# Nanobody variants against the repressor NsrR

The target is the HTH-type transcriptional repressor NsrR from *Streptomyces coelicolor*.

Target sequence: MRLTKFTDLALRSLMRLAVVRDGDEPLATREVAEVVGVPYTHAAKAITRLQHLGVVEARRGRGGGLTLTDLGRRVSVGWLVRELEGEAEVVDCEGDNPCPLRGACRLRRALRDAQEAFYAALDPLTVTDLVAAPTGPVLLGLTDRPSG

Starting nanobody, numbered sequentially along its chain: QVQLQESGGGLVQAGGSLRLSCTTSGFLSGLSFISWFRQAPGEEREFVGEILLAGYNPRYADSVKGRFTISRDNAKNTFYLQMNSLKTEDTAVYYCARAEFKGNKPPPLEWYDPWGQGTQVTVSS

Predicted complex (target, then binder):
Amino acid sequence: MRLTKFTDLALRSLMRLAVVRDGDEPLATREVAEVVGVPYTHAAKAITRLQHLGVVEARRGRGGGLTLTDLGRRVSVGWLVRELEGEAEVVDCEGDNPCPLRGACRLRRALRDAQEAFYAALDPLTVTDLVAAPTGPVLLGLTDRPSG
Amino acid sequence: QVQLQESGGGLVQAGGSLRLSCTTSGFLSGLSFISWFRQAPGEEREFVGEILLAGYNPRYADSVKGRFTISRDNAKNTFYLQMNSLKTEDTAVYYCARAEFKGNKPPPLEWYDPWGQGTQVTVSS
Repeated sequence: MRLTKFTDLALRSLMRLAVVRDGDEPLATREVAEVVGVPYTHAAKAITRLQHLGVVEARRGRGGGLTLTDLGRRVSVGWLVRELEGEAEVVDCEGDNPCPLRGACRLRRALRDAQEAFYAALDPLTVTDLVAAPTGPVLLGLTDRPSG
Repeated sequence: QVQLQESGGGLVQAGGSLRLSCTTSGFLSGLSFISWFRQAPGEEREFVGEILLAGYNPRYADSVKGRFTISRDNAKNTFYLQMNSLKTEDTAVYYCARAEFKGNKPPPLEWYDPWGQGTQVTVSS
């Protein structure tokens, strides 16, 4: 079981936004891209998706930037991963060369149960939980690099 | 169209427990709240608690925190309100209602659509 690079990027972006304290300046997309270690365009696509989900808000102009919304603080990590990954099965029993056992395959059922267990383990977590110590301090340390 | 139906109300003695159900039909997005309200005679509807479908942990009014628990059963499209340590002041008609999430604050009462028909809870001394 492996998350897509896009989902990983989206989750890390949310984690960086979650460590921003009240009163701190909002982040620009460029700053998120730097912390996550991806090109600006990849971060911008992930941010756009997160805005459509309502978990990130962007404000234009002076004092603007990206913030985690109240929805973003409330949503389940399991829900987020399901939304970002979609409904694909672990194995492709229905592709161009369908498995002859697809209607009665004990392996397919076992893998579906394992996949659901993966998401169920994430369901009780929020992004805020993910940035509790030691992760939050490390993320803040990454942004303390000298500018320039 | 979304429809909501409450059940499980009744008469219970103070200190007792009761579980209400809110059965849903129709599509509910992850941005939906399912919220419980109650209304005693002559009073306005009072927020009891809420669950965000995209979320996991419900939120509660201070008056019921620690006594009431909201849960869900996705397979049955049902949300529950478990009410423990009931008091006579908990006597009311209980409603479930749905609203879409639209910001940082709980939705105002006017944003809830639809409402269930309500179920009576009576707590006797």

Every structure and effect on binding here is a computed prediction, presumably a reasonable guess, but never a measurement.

## 1. L31W+A54I+Y56W

How does L31W+A54I+Y56W affect the starting design's bound state?

It is predicted to be greatly destabilised. Originally, L31 in CDR1 touches target L71. In CDR2, A54 rests against target V75 and W79 and forms a backbone hydrogen bond with S76, while Y56 meets target D123 and P124. The candidate cannot be placed reliably, perhaps because of its added bulk, so the starting design remains the current lead.

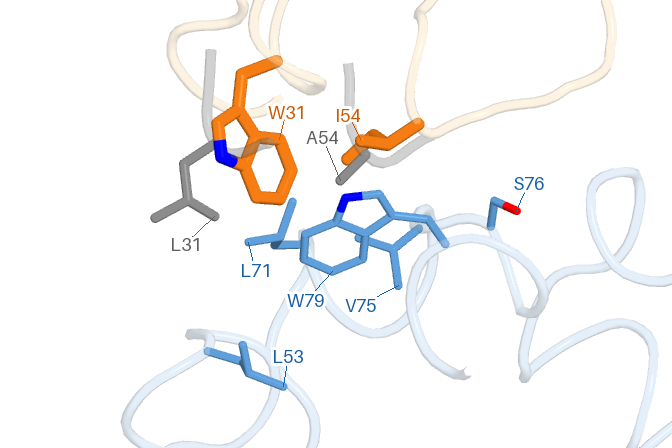
A54I and L31W, with old side chains gray, new ones orange and target L53, L71, V75, S76 and W79 blue. In every panel, a dashed line is a polar contact in that particular model; the text counts only contacts that most of the models share.

## 2. L52W+Y56I

Does L52W+Y56I hold onto the target as well as the current lead?

No, it is expected to hold less well. In CDR2, W52 keeps leucine's contacts with target L71 and R74 and adds V75. I56 trades target D123 for S76, L125, T126 and a backbone hydrogen bond with R74. Binder L31 loses target L71, but the contacts do not clearly explain the decline.

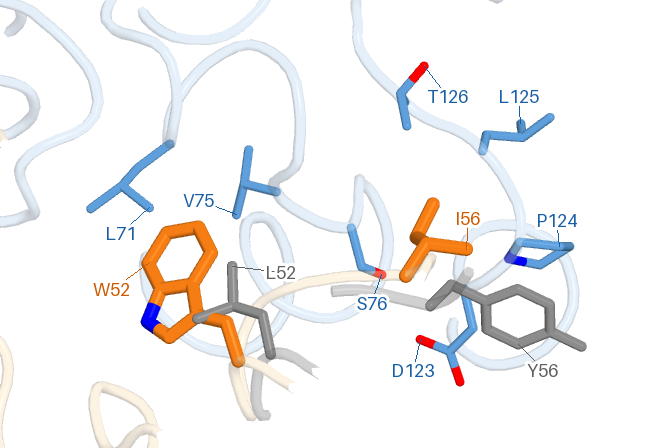
L52W and Y56I near target L71, V75, S76 and D123 to T126.

## 3. A54H

How would you describe the impact of A54H on binding?

Strongly negative, the prediction suggests. No reliable complex emerges from this single change. Alanine's backbone bonds to target S76, which probably leaves too little room for a ring beside V75 and W79.

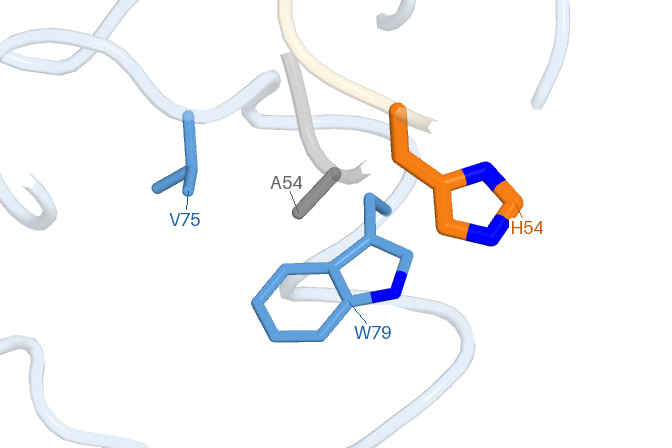
A54H beside target V75 and W79.

## 4. G30V+G103E+N104H

What does G30V+G103E+N104H do to the bound state?

The modelled bound state is severely destabilised. Beforehand, G30 in CDR1 only grazes target W79. In CDR3, N104 grazes target D70 and G103 has no lasting partner. These sparse contacts do not explain why the candidate finds no convincing placement.

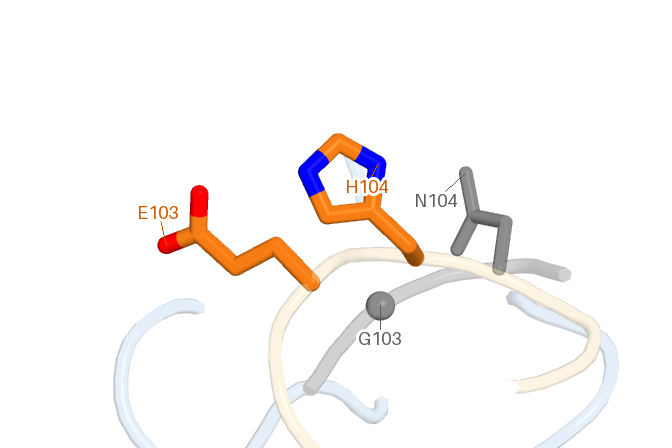
G103E and N104H, with the old binder overlaid on the new pose and no target residue close enough to draw.

## 5. G30S+Y56V

Does G30S+Y56V hold on as well as before?

Yes, and it is predicted to hold better, becoming the current lead. S30 now packs against target W79 and hydrogen-bonds to it. V56 gives up target D123 but keeps P124, adding S76, T126 and a backbone hydrogen bond with R74. Either change, or both, could account for the gain.

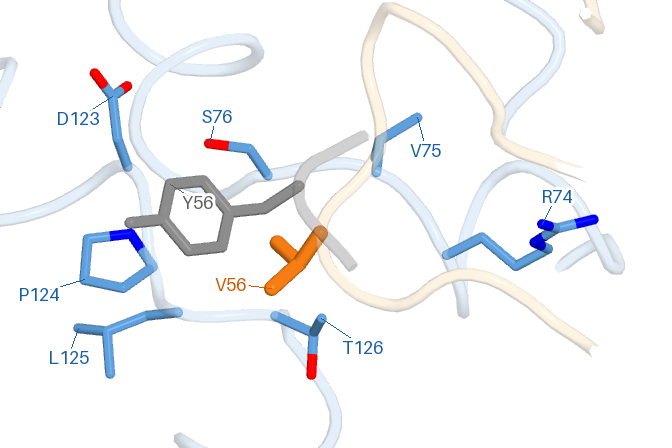
Y56V among target R74 to S76 and D123 to T126.

## 6. E50Y+V56I+F101H

What effect does E50Y+V56I+F101H have on binding?

A very negative one is predicted. In the current lead, E50 in CDR2 forms a salt bridge with target R74, V56 bonds to that arginine's backbone, and F101 in CDR3 touches target L71. The new arrangement is uncertain. Losing the salt bridge is a plausible cause, though it is not tested alone.

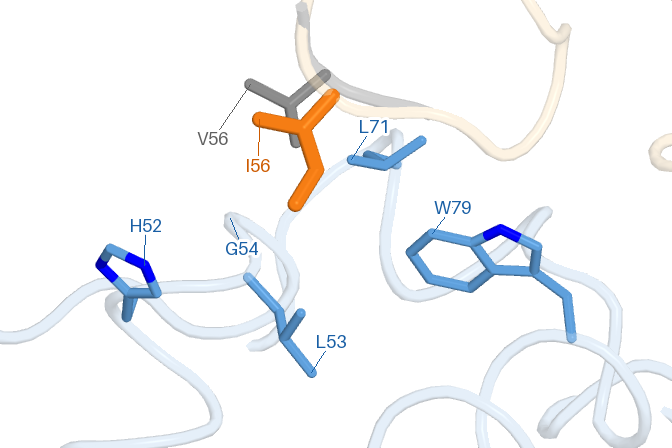
V56I with target H52, L53, G54, L71 and W79, the old binder overlaid on the new pose.

## 7. F101Y

How would you characterise the impact of F101Y on the bound state?

Its predicted stability is essentially unaltered, so the change is not kept. Both rings lie against target L71, and the extra hydroxyl seems to add little here.

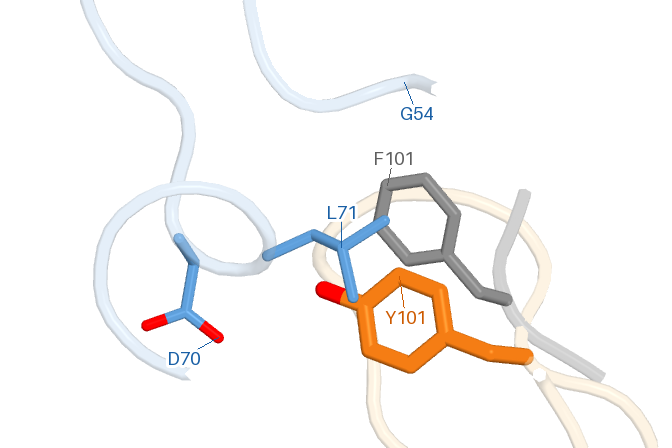
F101Y beside target G54, D70 and L71.

## 8. R59E+F101T+G103D

Does R59E+F101T+G103D keep the current lead's grip?

No, its modelled grip is weaker. In CDR2, E59 replaces a like-charge pairing with target R74 by a salt bridge, but forfeits the bridge R59 makes with target D70. T101 loses target L71, which D103 only brushes. These losses may outweigh the new attraction.

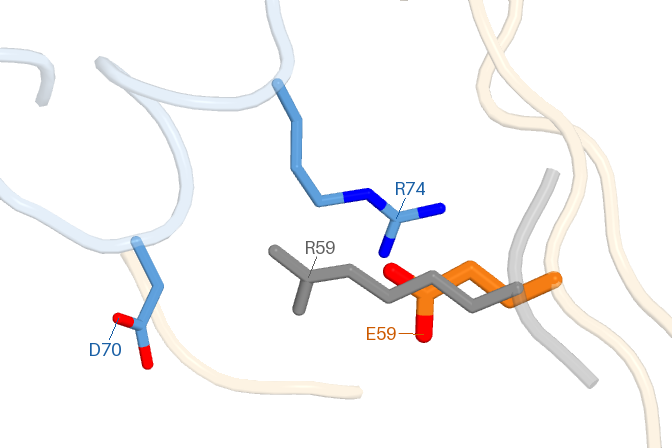
R59E with target D70 and R74.

## 9. V56S+P106H

How does V56S+P106H bear on binding?

Negatively, according to the prediction. S56 retains target S76 and P124 but loses T126 and the backbone bond to R74. In CDR3, H106 hydrogen-bonds to target D70 and R74, where proline had no steady partner, while binder R59 loses its salt bridge. Reduced packing or that missing bridge may be responsible.

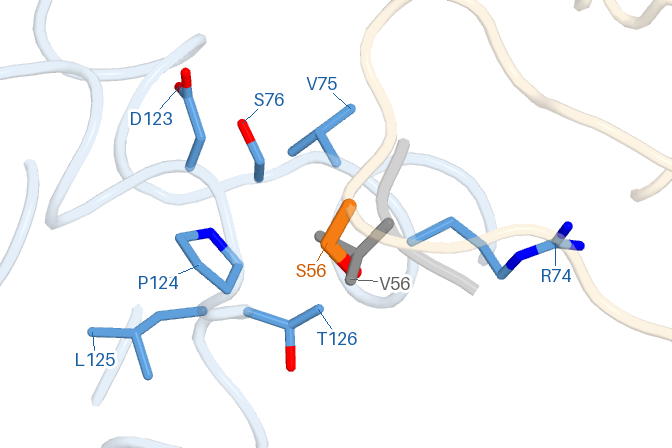
V56S near target R74, S76, P124 and T126.

## 10. L31F+F33Q

What happens to the bound state with L31F+F33Q?

It is computed to be about as stable, and the current lead stays. F31 keeps target W79 and exchanges L71 for L53, while Q33 in CDR1 drops a faint contact with target R74. Binder G103 gains a backbone hydrogen bond to target L71 as binder S30 loses its bond to W79, possibly an even trade.

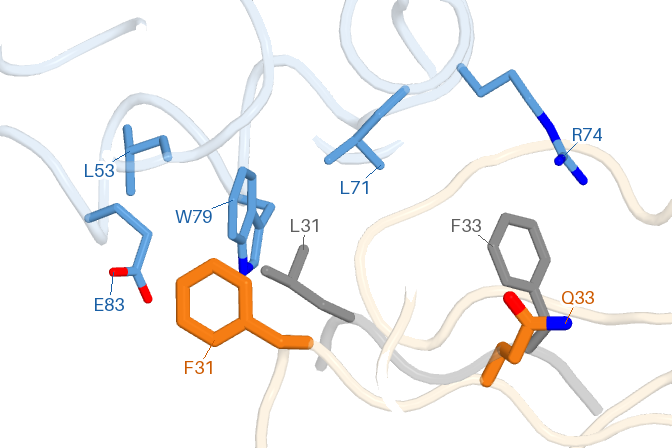
L31F and F33Q with target L53, L71, R74, W79 and E83.

## 11. F33E

Does the F33E candidate hold on as well as before?

Yes, and slightly better in the prediction, so it becomes the current lead. Phenylalanine hardly reaches target R74, whereas the negatively charged glutamate forms a salt bridge with it, a likely source of the small gain.

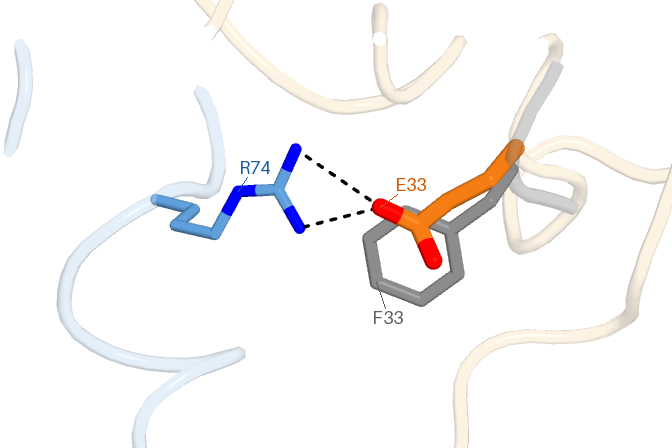
F33E beside target R74.

## 12. A54F

How would you describe the impact of A54F on binding?

It is expected to be strongly negative. Alanine fits against target S76 and W79, but phenylalanine yields no dependable complex. Together with histidine and isoleucine, this suggests a tight size limit.

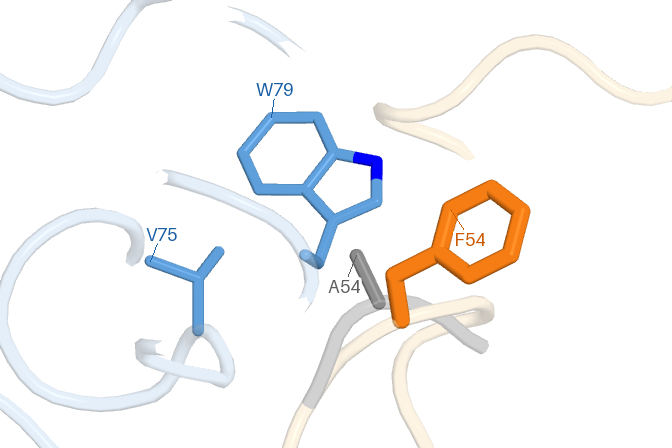
A54F beside target V75 and W79.

## 13. R59K+F101Q

How does the bound state respond to R59K+F101Q?

Its modelled stability hardly moves, and neither change is kept. K59 preserves the positive charge and the salt bridge with target D70. Q101 still touches target L71 and now hydrogen-bonds to D70, so both replacements appear to cover the old roles.

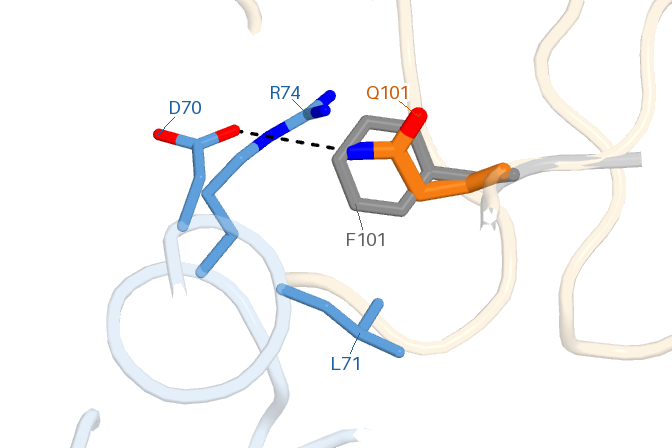
F101Q with target D70, L71 and R74.

## 14. E33V+V56P+F101Y

Does E33V+V56P+F101Y hold the target as firmly as the current lead?

Yes, and it is predicted to hold more firmly, so all three changes carry forward. V33 surrenders the salt bridge with target R74. P56, lacking an amide hydrogen, loses the backbone bond to R74 but keeps target S76, P124 and T126. Y101 retains target L71, leans on R74 and hydrogen-bonds to D70 and R74. Since F101Y alone was neutral earlier, any benefit from tyrosine seems to depend on its surroundings.

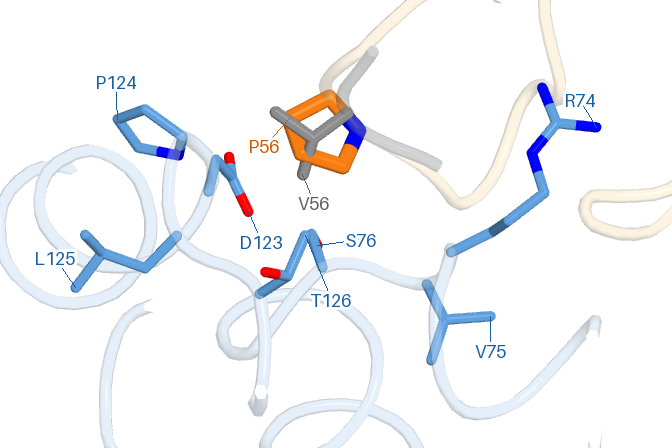
V56P near target R74, S76, P124 and T126.

## 15. P106Y

What is the impact of P106Y on binding?

Slightly positive, by prediction, making this the current lead. Proline skims target D70, while tyrosine skims R74. Binder N104 gains packing against target G54, and binder Y101 loses its packing against R74. These shifts offer no clear explanation.

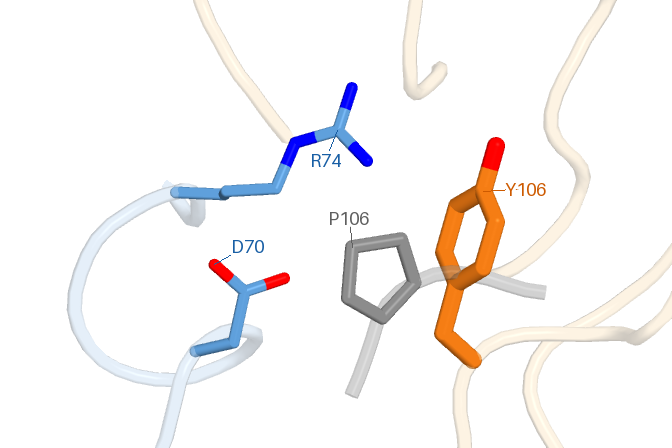
P106Y with target D70 and R74.

## 16. E50D+R59H+Y101V

How would you characterise the bound state after E50D+R59H+Y101V?

It is predicted to be destabilised. D50 maintains the salt bridge with target R74, but H59 loses the one with target D70. V101 still touches target L71 but lacks tyrosine's hydrogen bonds to D70 and R74. The thinner polar network is a plausible cause.

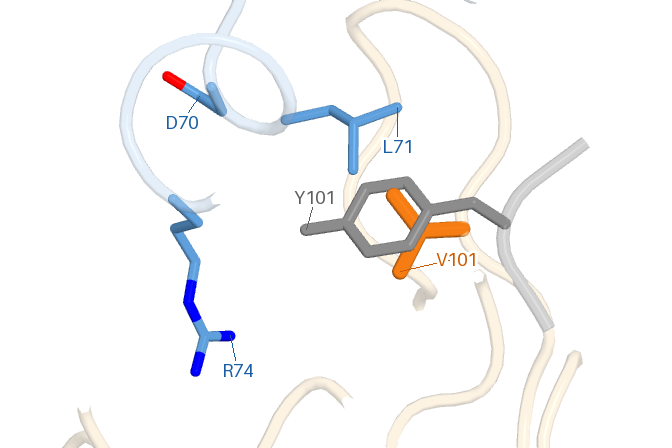
Y101V with target D70, L71 and R74.

## 17. S30I+R59L+N104H

Does S30I+R59L+N104H hold on as well as before?

No, it is expected to hold far less well. In the current lead, S30 hydrogen-bonds to target W79, R59 pairs with target D70, and N104 hydrogen-bonds to target E57. Replacing all three leaves no trustworthy placement, and their separate effects are unknown.

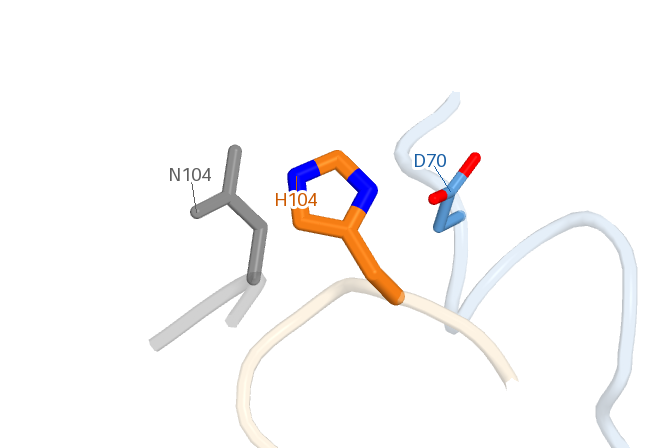
N104H near target D70, with the old binder overlaid on the new pose.

## What the predictions favour

The best design is candidate 15, carrying G30S+F33V+Y56P+F101Y+P106Y. It is predicted to bind far better than the start, with a confidently modelled interface.

Final sequence: QVQLQESGGGLVQAGGSLRLSCTTSGFLSSLSVISWFRQAPGEEREFVGEILLAGPNPRYADSVKGRFTISRDNAKNTFYLQMNSLKTEDTAVYYCARAEYKGNKYPPLEWYDPWGQGTQVTVSS

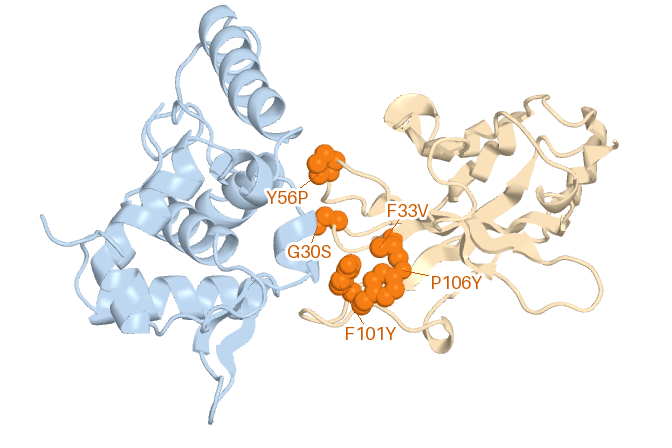
The final complex, with the target pale blue, the binder pale orange and side chains that differ from the start as orange spheres.

Around target D70 and R74, the predictions favour complementary charges: an acid at binder position 50 and arginine or lysine at 59. Binder L52 packs alongside R74, and Y101 supplies hydrogen bonds while covering target L71. Binder N104 adds a polar contact with target E57.

Near target W79, they favour a small hydrogen-bonding residue at binder position 30, a hydrophobic one at 31 and alanine at 54. A compact, nonpolar valine or proline at binder position 56 suits target S76, P124 and T126.

The clearest thing to avoid is bulk at binder position 54. Candidates that remove the acid at 50 or the positive charge at 59 are also predicted to bind less well, although each carries other changes too.